Q: One phenylalanine of the target, acylphosphatase, sits on a loop at the binding site, between a glycine-containing stretch and the start of a helix. What does a minibinder of 94 residues set against it?

Target: MEKAWAHLFIKGRVQGVFFRAFTRNVAVKLGLNGWVKNLYDGSVEAVFEGDKELIGQAIEHCRMGPPGAYVDDIEVTWEGYSGRERGFEVRY

Starting binder: MSIESLLEKLERIARRLQRLLNSGSLTLEDAVEIIRGAFRVQREIERKAKEEGVPLPQEYKELADKIDDLVVAFFEKQDDIDLMFRVLEEVAKE

Modelled complex:
């Protein structure tokens, strides 16, 4: 089992559609740590840390998004696991 | 209705939701009705902005984000975020 840390920038109609809550729900169900927040440019920024394969599943859930969302693109940057994330947090 | 009038309607929805949440009197039935109303108004604003070829106003983004936060707070108090998404699926079909 390989662990990792992934940093996402999610673009599209992703604010005002409960994307942050959706992302937290996915992460918690998959046992991932990290956080999610809205950016001023209308995109969503997220971090997942944990099992690399489960992070991949979380990214695909984000690509689909909650009802009402429309994801144009997800920019992903992978890094090594450091254990720095505790739980999963919605940031404001 | 104009985008400006729809924004005023969306603002009234946000204020109603905030008031009911603050008072602790928000029922699930009321929340569903309010969410349905907000979804309709938001989609209408988006549709009109696209038809008119104008960007979505910053006020719209702020109101939509505020309503998101209030709805999440309500369903977190219910300890049932999954129910929130079932409600959203139902509302989005309209």

A: That is target F18, met by binder D68, V71 and L88. Binder helices 2 and 3 face the target's R13, G16 and R20, while helix 4 lies along its A21, F22, N25 and K29. All structures and outcomes here are computed, and no affinity is measured. Each trial is compared with the reference, the best design so far.

Q: The first trial combines E46R, D68W, D69E and E89A. How does it fare?

A: It ranks far lower, with no reliable placement on the target. In the reference, binder E46 forms a salt bridge with target R13, D69 forms one with R20, D68 hydrogen-bonds to the backbone of G16, V17 and F18, and E89 grazes P67. Charge reversal beside R13 and a bulky ring against the loop are plausible problems, but neither is isolated.

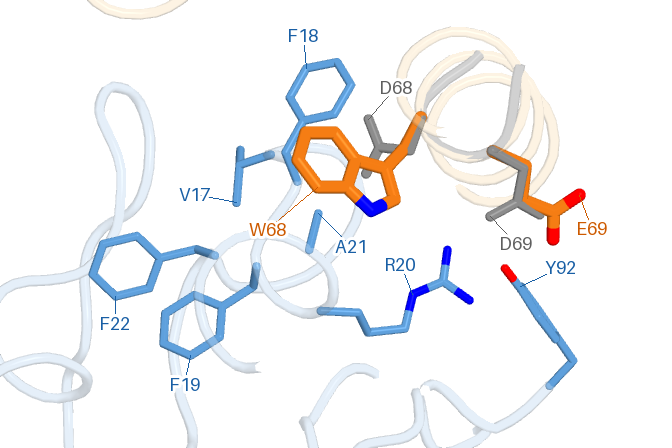
D68W and D69E, laid onto the earlier pose near target F18, R20 and Y92, with old side chains gray, new ones orange and target residues blue. Dashes in these pictures mark polar contacts in a single prediction; the text follows the consensus of the predictions, so the two can differ.

Q: What about Q42M, in helix 2?

A: It is predicted to be harmless. The binder's glutamine hydrogen-bonds to the backbone of target G16, which methionine only brushes. A salt bridge appears elsewhere, between binder E76 and target R24. The reference stays.

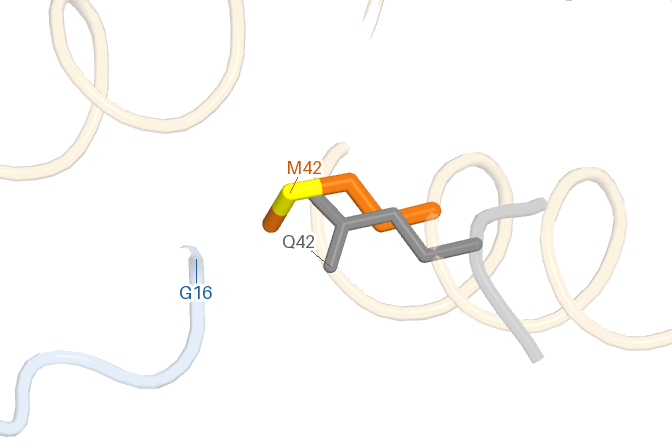
Q42M beside target G16.

Q: And K61Y, in helix 3?

A: This ranks far higher and becomes the reference. The lysine has no lasting contact, whereas tyrosine rests against target Q15 and G42. Binder D69 also gains a hydrogen bond to target Y92. The broad ring probably helps by covering surface that the flexible lysine leaves unused.

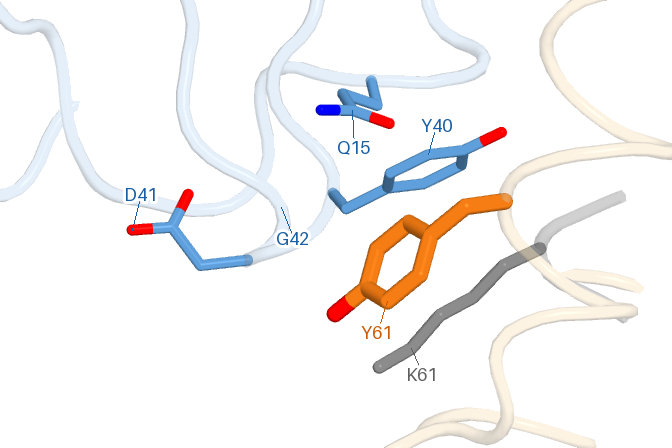
K61Y with target Q15, Y40, D41 and G42.

Q: What does F85L do in helix 4?

A: The substitution is predicted to be harmful. Binder F85 spans target A21, F22, N25 and P66, while leucine keeps only F22. Elsewhere, binder D82 gains a hydrogen bond to N25 and D69 loses its bond to Y92. Leucine seems too small for this largely nonpolar patch.

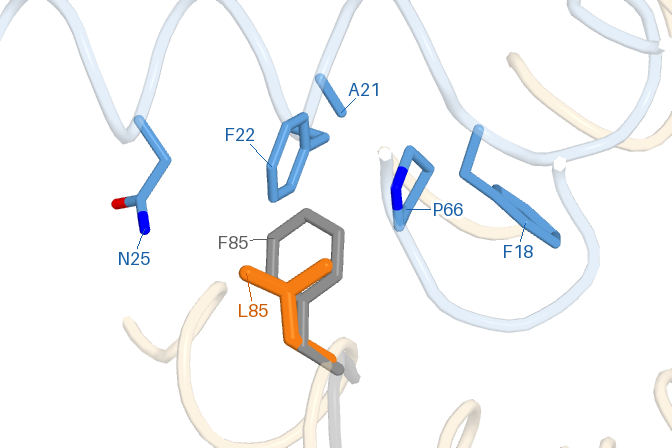
F85L among target F18, A21, F22, N25 and P66.

Q: How does F39Y compare, in helix 2?

A: It ranks level with the reference, which is retained. Binder F39 leans on target F18, and tyrosine has no persistent target contact. That loss appears tolerable, perhaps because other binder residues still surround F18.

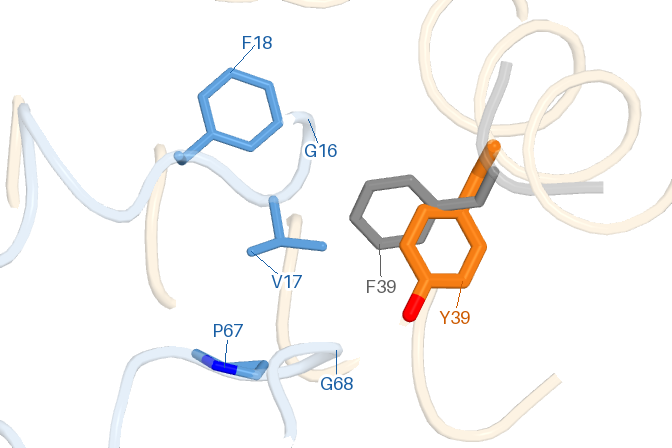
F39Y near target G16, V17, F18, P67 and G68.

Q: What happens with A64S, in helix 3?

A: The ranking is essentially unchanged, so alanine stays. Both small side chains make only glancing contact with target G16, and the hydroxyl finds no partner on the target.

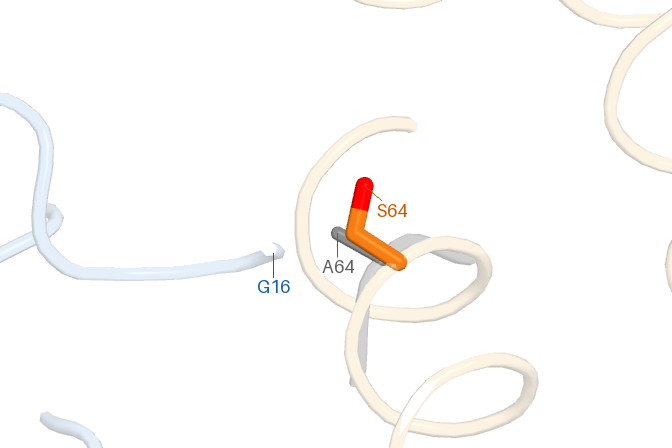
A64S next to target G16.

Q: And D82N, in helix 4?

A: The prediction is that it is harmless, and it is not carried forward. Binder D82 forms a salt bridge with target K29, while neutral asparagine just skims N25 and K29. The charge pair seems dispensable, as exposed salt bridges often are.

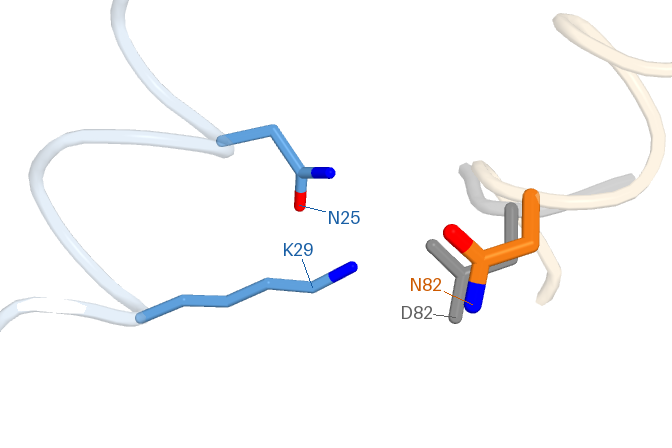
D82N facing target N25 and K29.

Q: What comes of E89K, in the same helix?

A: It ranks neither higher nor lower, and the reference stands. Glutamate and lysine both lie against target P67. That contact probably uses the side chain's hydrocarbon stem, making the charge at its tip unimportant.

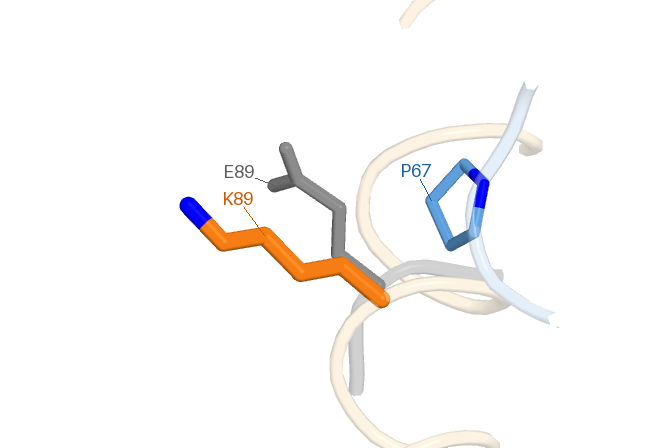
E89K beside target P67.

Q: Take Y60M, V72A, I81E and F85W together. Where do they rank?

A: About even with the reference, so none is kept. Binder position 60 has no stable target contact either way. V72A gives up target F18 and barely reaches A21, and I81E loses a light touch on N25. Tryptophan at 85 still covers A21, F22 and N25, but not P66. The binder's D65 salt bridge to R20 and D69 hydrogen bond to Y92 also disappear. Gains and losses could be cancelling within the set.

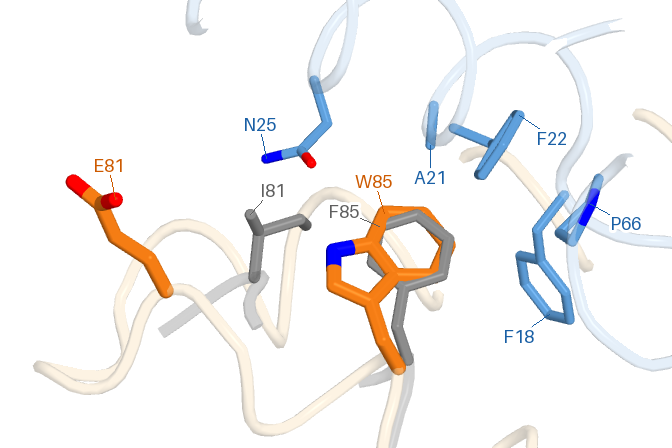
F85W and I81E near target A21, F22, N25 and P66.

Q: What about Y61W, D69I, V71R and F85Y in one trial?

A: The combination is predicted to be very harmful, and the complex has no trustworthy arrangement. It alters binder Y61 at target Q15 and G42, D69 at R20 and Y92, V71 at F18, and F85 at the patch around F22. Removing an acid beside an arginine or putting a charge against a phenyl ring could each be costly, but this trial cannot divide the blame.

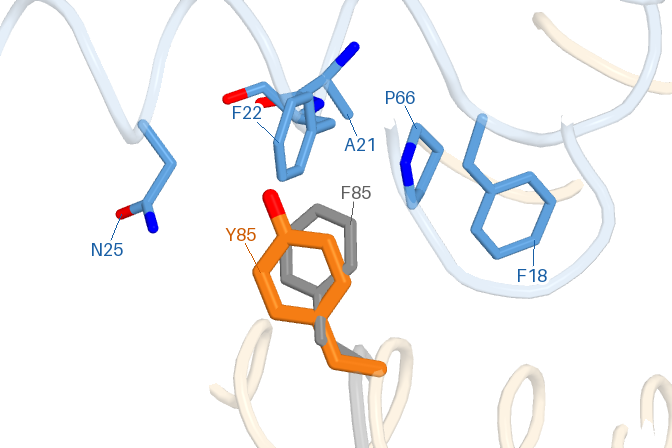
F85Y with target F18, A21, F22, N25 and P66.

Q: How does L88Y fare, in helix 4?

A: It ranks far lower. Binder L88 touches target F18 and P67. Tyrosine keeps both, reaches V17 and hydrogen-bonds to the backbone of G16, while binder F39 loses its contact with F18. The larger ring may crowd the space around F18, outweighing its new interactions.

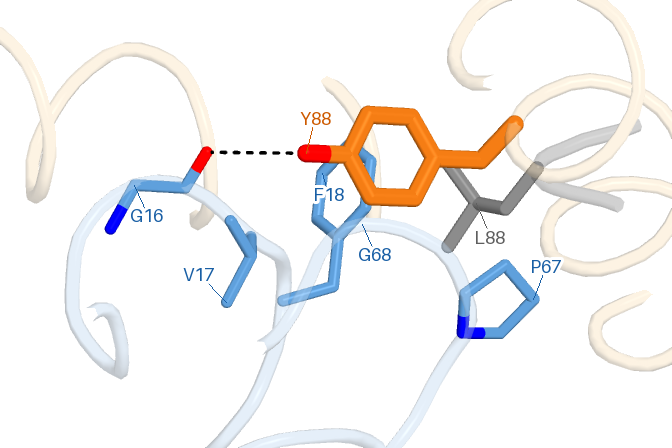
L88Y among target G16, V17, F18, P67 and G68.

Q: And Q42L?

A: Leucine is predicted to be harmful. It trades the glutamine's hydrogen bond to target G16 for a faint contact. Binder D68 gains a salt bridge with R20 but no longer nestles against G16, and V72 loses A21. Methionine drops the same hydrogen bond without penalty, so leucine's branched shape is the likelier problem.

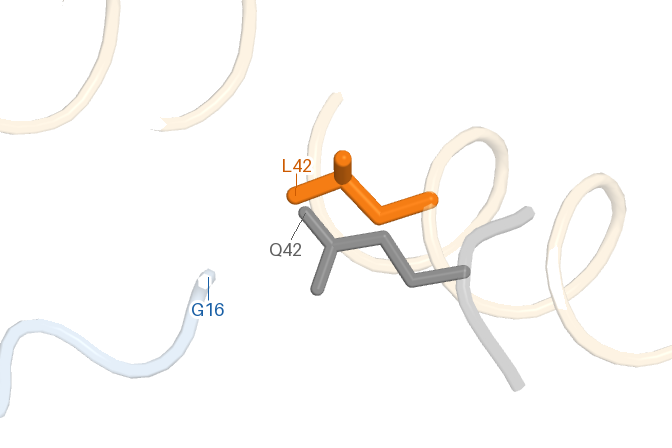
Q42L beside target G16.

Q: What does D65N do in helix 3?

A: It is predicted to be helpful and joins the reference. The binder's aspartate forms a salt bridge with target R20 and a hydrogen bond with N38. Asparagine gives up the salt bridge but hydrogen-bonds to Q15, N38 and the backbone of G16, while binder D69 loses its bond to Y92. An amide can donate as well as accept hydrogen bonds, which probably suits this polar cluster better.

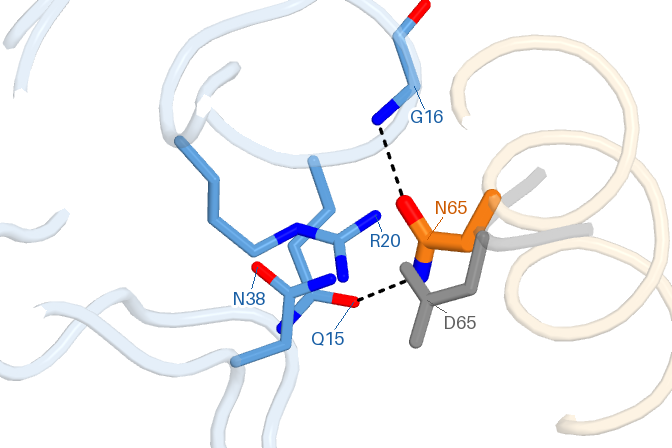
D65N with target Q15, G16, R20 and N38.

Q: What about S23G, in helix 1?

A: The rank holds steady, and serine remains. Neither binder residue engages the target, consistent with a position outside the interface.

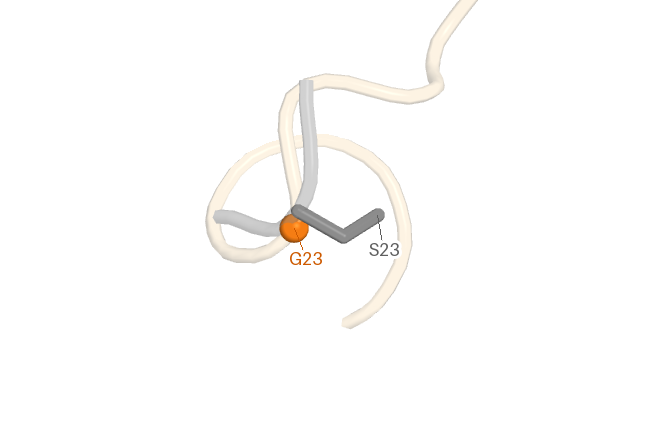
S23G, with no target residue close enough to be drawn.

Q: How does A64Q compare?

A: This one ranks far below the reference. Where alanine grazes target G16, glutamine presses against it and hydrogen-bonds to the backbone of Q15. However, binder Q42 and N65 both lose their hydrogen bonds to G16, and E46 loses its close fit against R13. The longer side chain appears to disrupt its neighbours' hold on the loop.

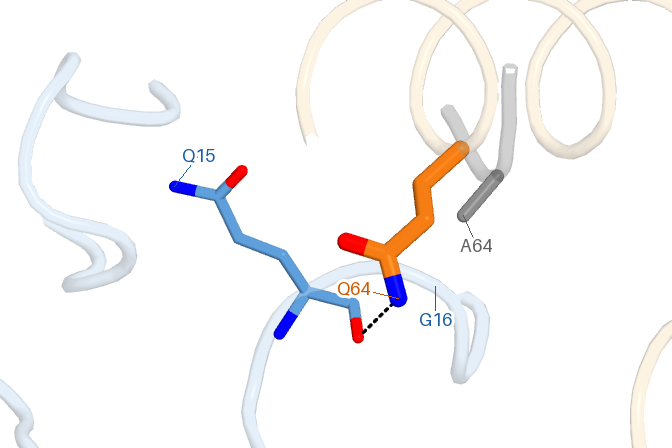
A64Q against target Q15 and G16.

Q: And F85Y by itself?

A: It is predicted to be strongly harmful. Tyrosine hydrogen-bonds to the backbone of target A21 and F22 and still lies against F22 and N25, but lacks phenylalanine's nonpolar contacts with A21 and P66. Since the larger tryptophan is tolerated in a combination, the likely difficulty is accommodating a hydroxyl at the ring's tip, more than bulk alone.

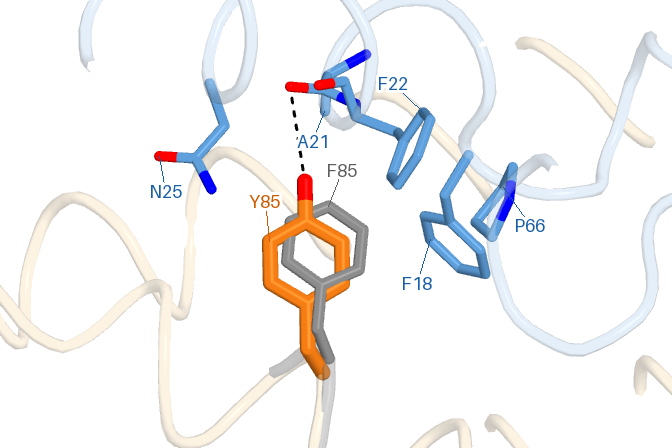
F85Y among target F18, A21, F22, N25 and P66.

Q: What happens with L88W?

A: The design ranks much lower. Tryptophan keeps target F18, exchanges P67 for A21, F22 and P66, and the binder shifts on the target. Binder I35 and I67 gain contact with F18, and D68 pairs with R20. But Y61 comes away from Q15 and G42, and E46 no longer rests on R13. As with tyrosine, a large ring here seems to gain local contacts at the expense of the wider fit.

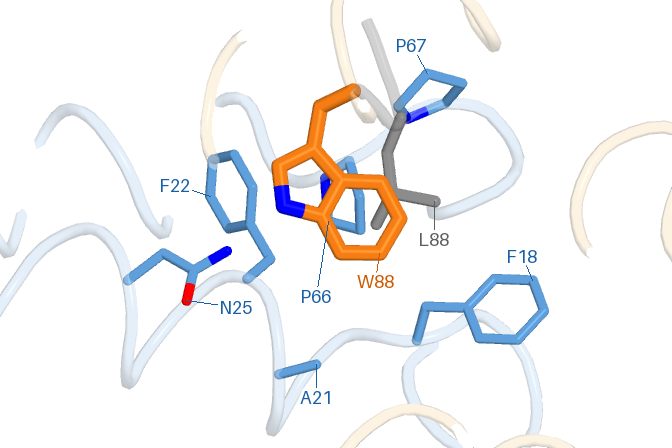
L88W near target F18, A21, F22, P66 and P67, with the old binder laid onto the new pose.

Q: How do Q42M, D68A, D82E and L88A fare together?

A: They rank higher, and all are carried into the reference. Binder M42 lies against target G16 in place of a hydrogen bond. A68 keeps contact with G16 and F18 without the aspartate's backbone hydrogen bonds. E82 retains the K29 salt bridge and adds a hydrogen bond to N25. A88 keeps F18 but lets go of P67, and binder I35 now reaches F18. Smaller side chains may let F18 settle among its nonpolar neighbours, though no single substitution can be credited. Q42M alone is neutral on the starting design.

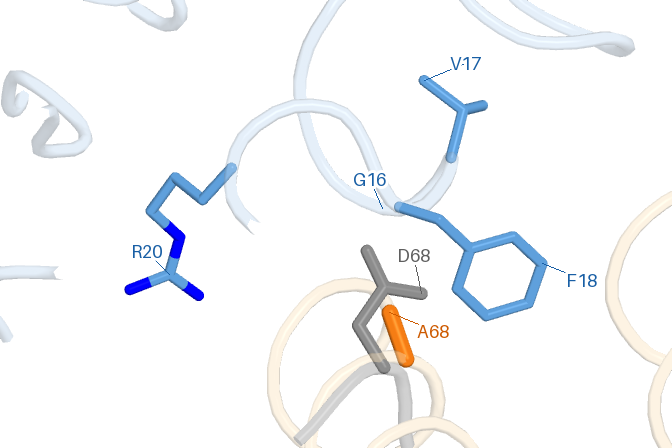
D68A with target G16, V17, F18 and R20.

Q: What does A64S do in this reference?

A: Here it ranks lower and is not kept. Serine, like alanine, just brushes target G16, while some distance away binder F85 loses contact with N25. The contacts do not clearly explain why a substitution that is harmless earlier is now unfavorable.

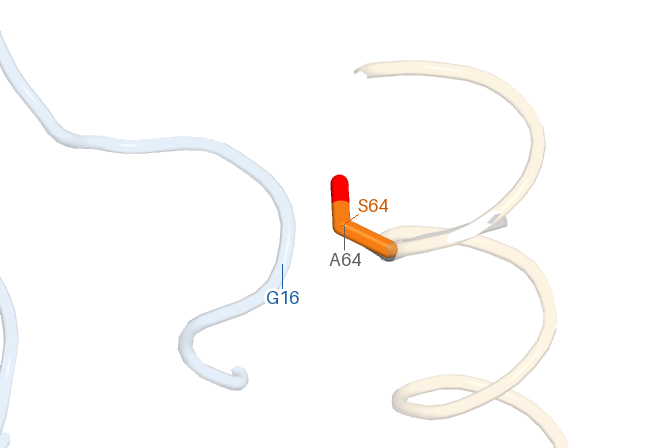
A64S beside target G16.

Q: Which design is best overall?

A: The one carrying Q42M, K61Y, D65N, D68A, D82E and L88A. It ranks far higher than the start, and its predicted interface is confident.

Final binder: MSIESLLEKLERIARRLQRLLNSGSLTLEDAVEIIRGAFRVMREIERKAKEEGVPLPQEYYELANKIADLVVAFFEKQDDIELMFRVAEEVAKE

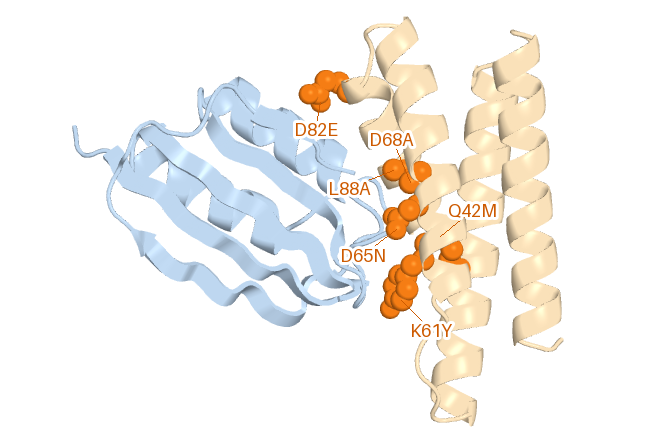
The whole final complex, with the target pale blue, the binder pale orange and side chains that differ from the start as orange spheres.

Q: What does this target want from a binder?

A: The predictions favor a roomy, nonpolar cradle for target F18, formed by binder I35, F39, A68, V71, V72, M84 and A88. They favor tyrosine at binder 61 against target Q15 and G42, and asparagine at 65 to hydrogen-bond with Q15, G16 and N38, the substitutions with the clearest individual support. Phenylalanine suits 85, where it covers target A21, F22, N25 and P66. Beside target G16, alanine is the safest choice at 64, and 42 accepts glutamine or methionine.

Binder E46 and D69 retain salt bridges with target R13 and R20, though neither is tested alone, while charge at 82 and 89 appears to matter little. The predictions argue against large aromatic rings at 88, glutamine at 64, leucine at 42, and leucine or tyrosine at 85. They also caution against adding a hydrogen bond at the cost of the surrounding fit.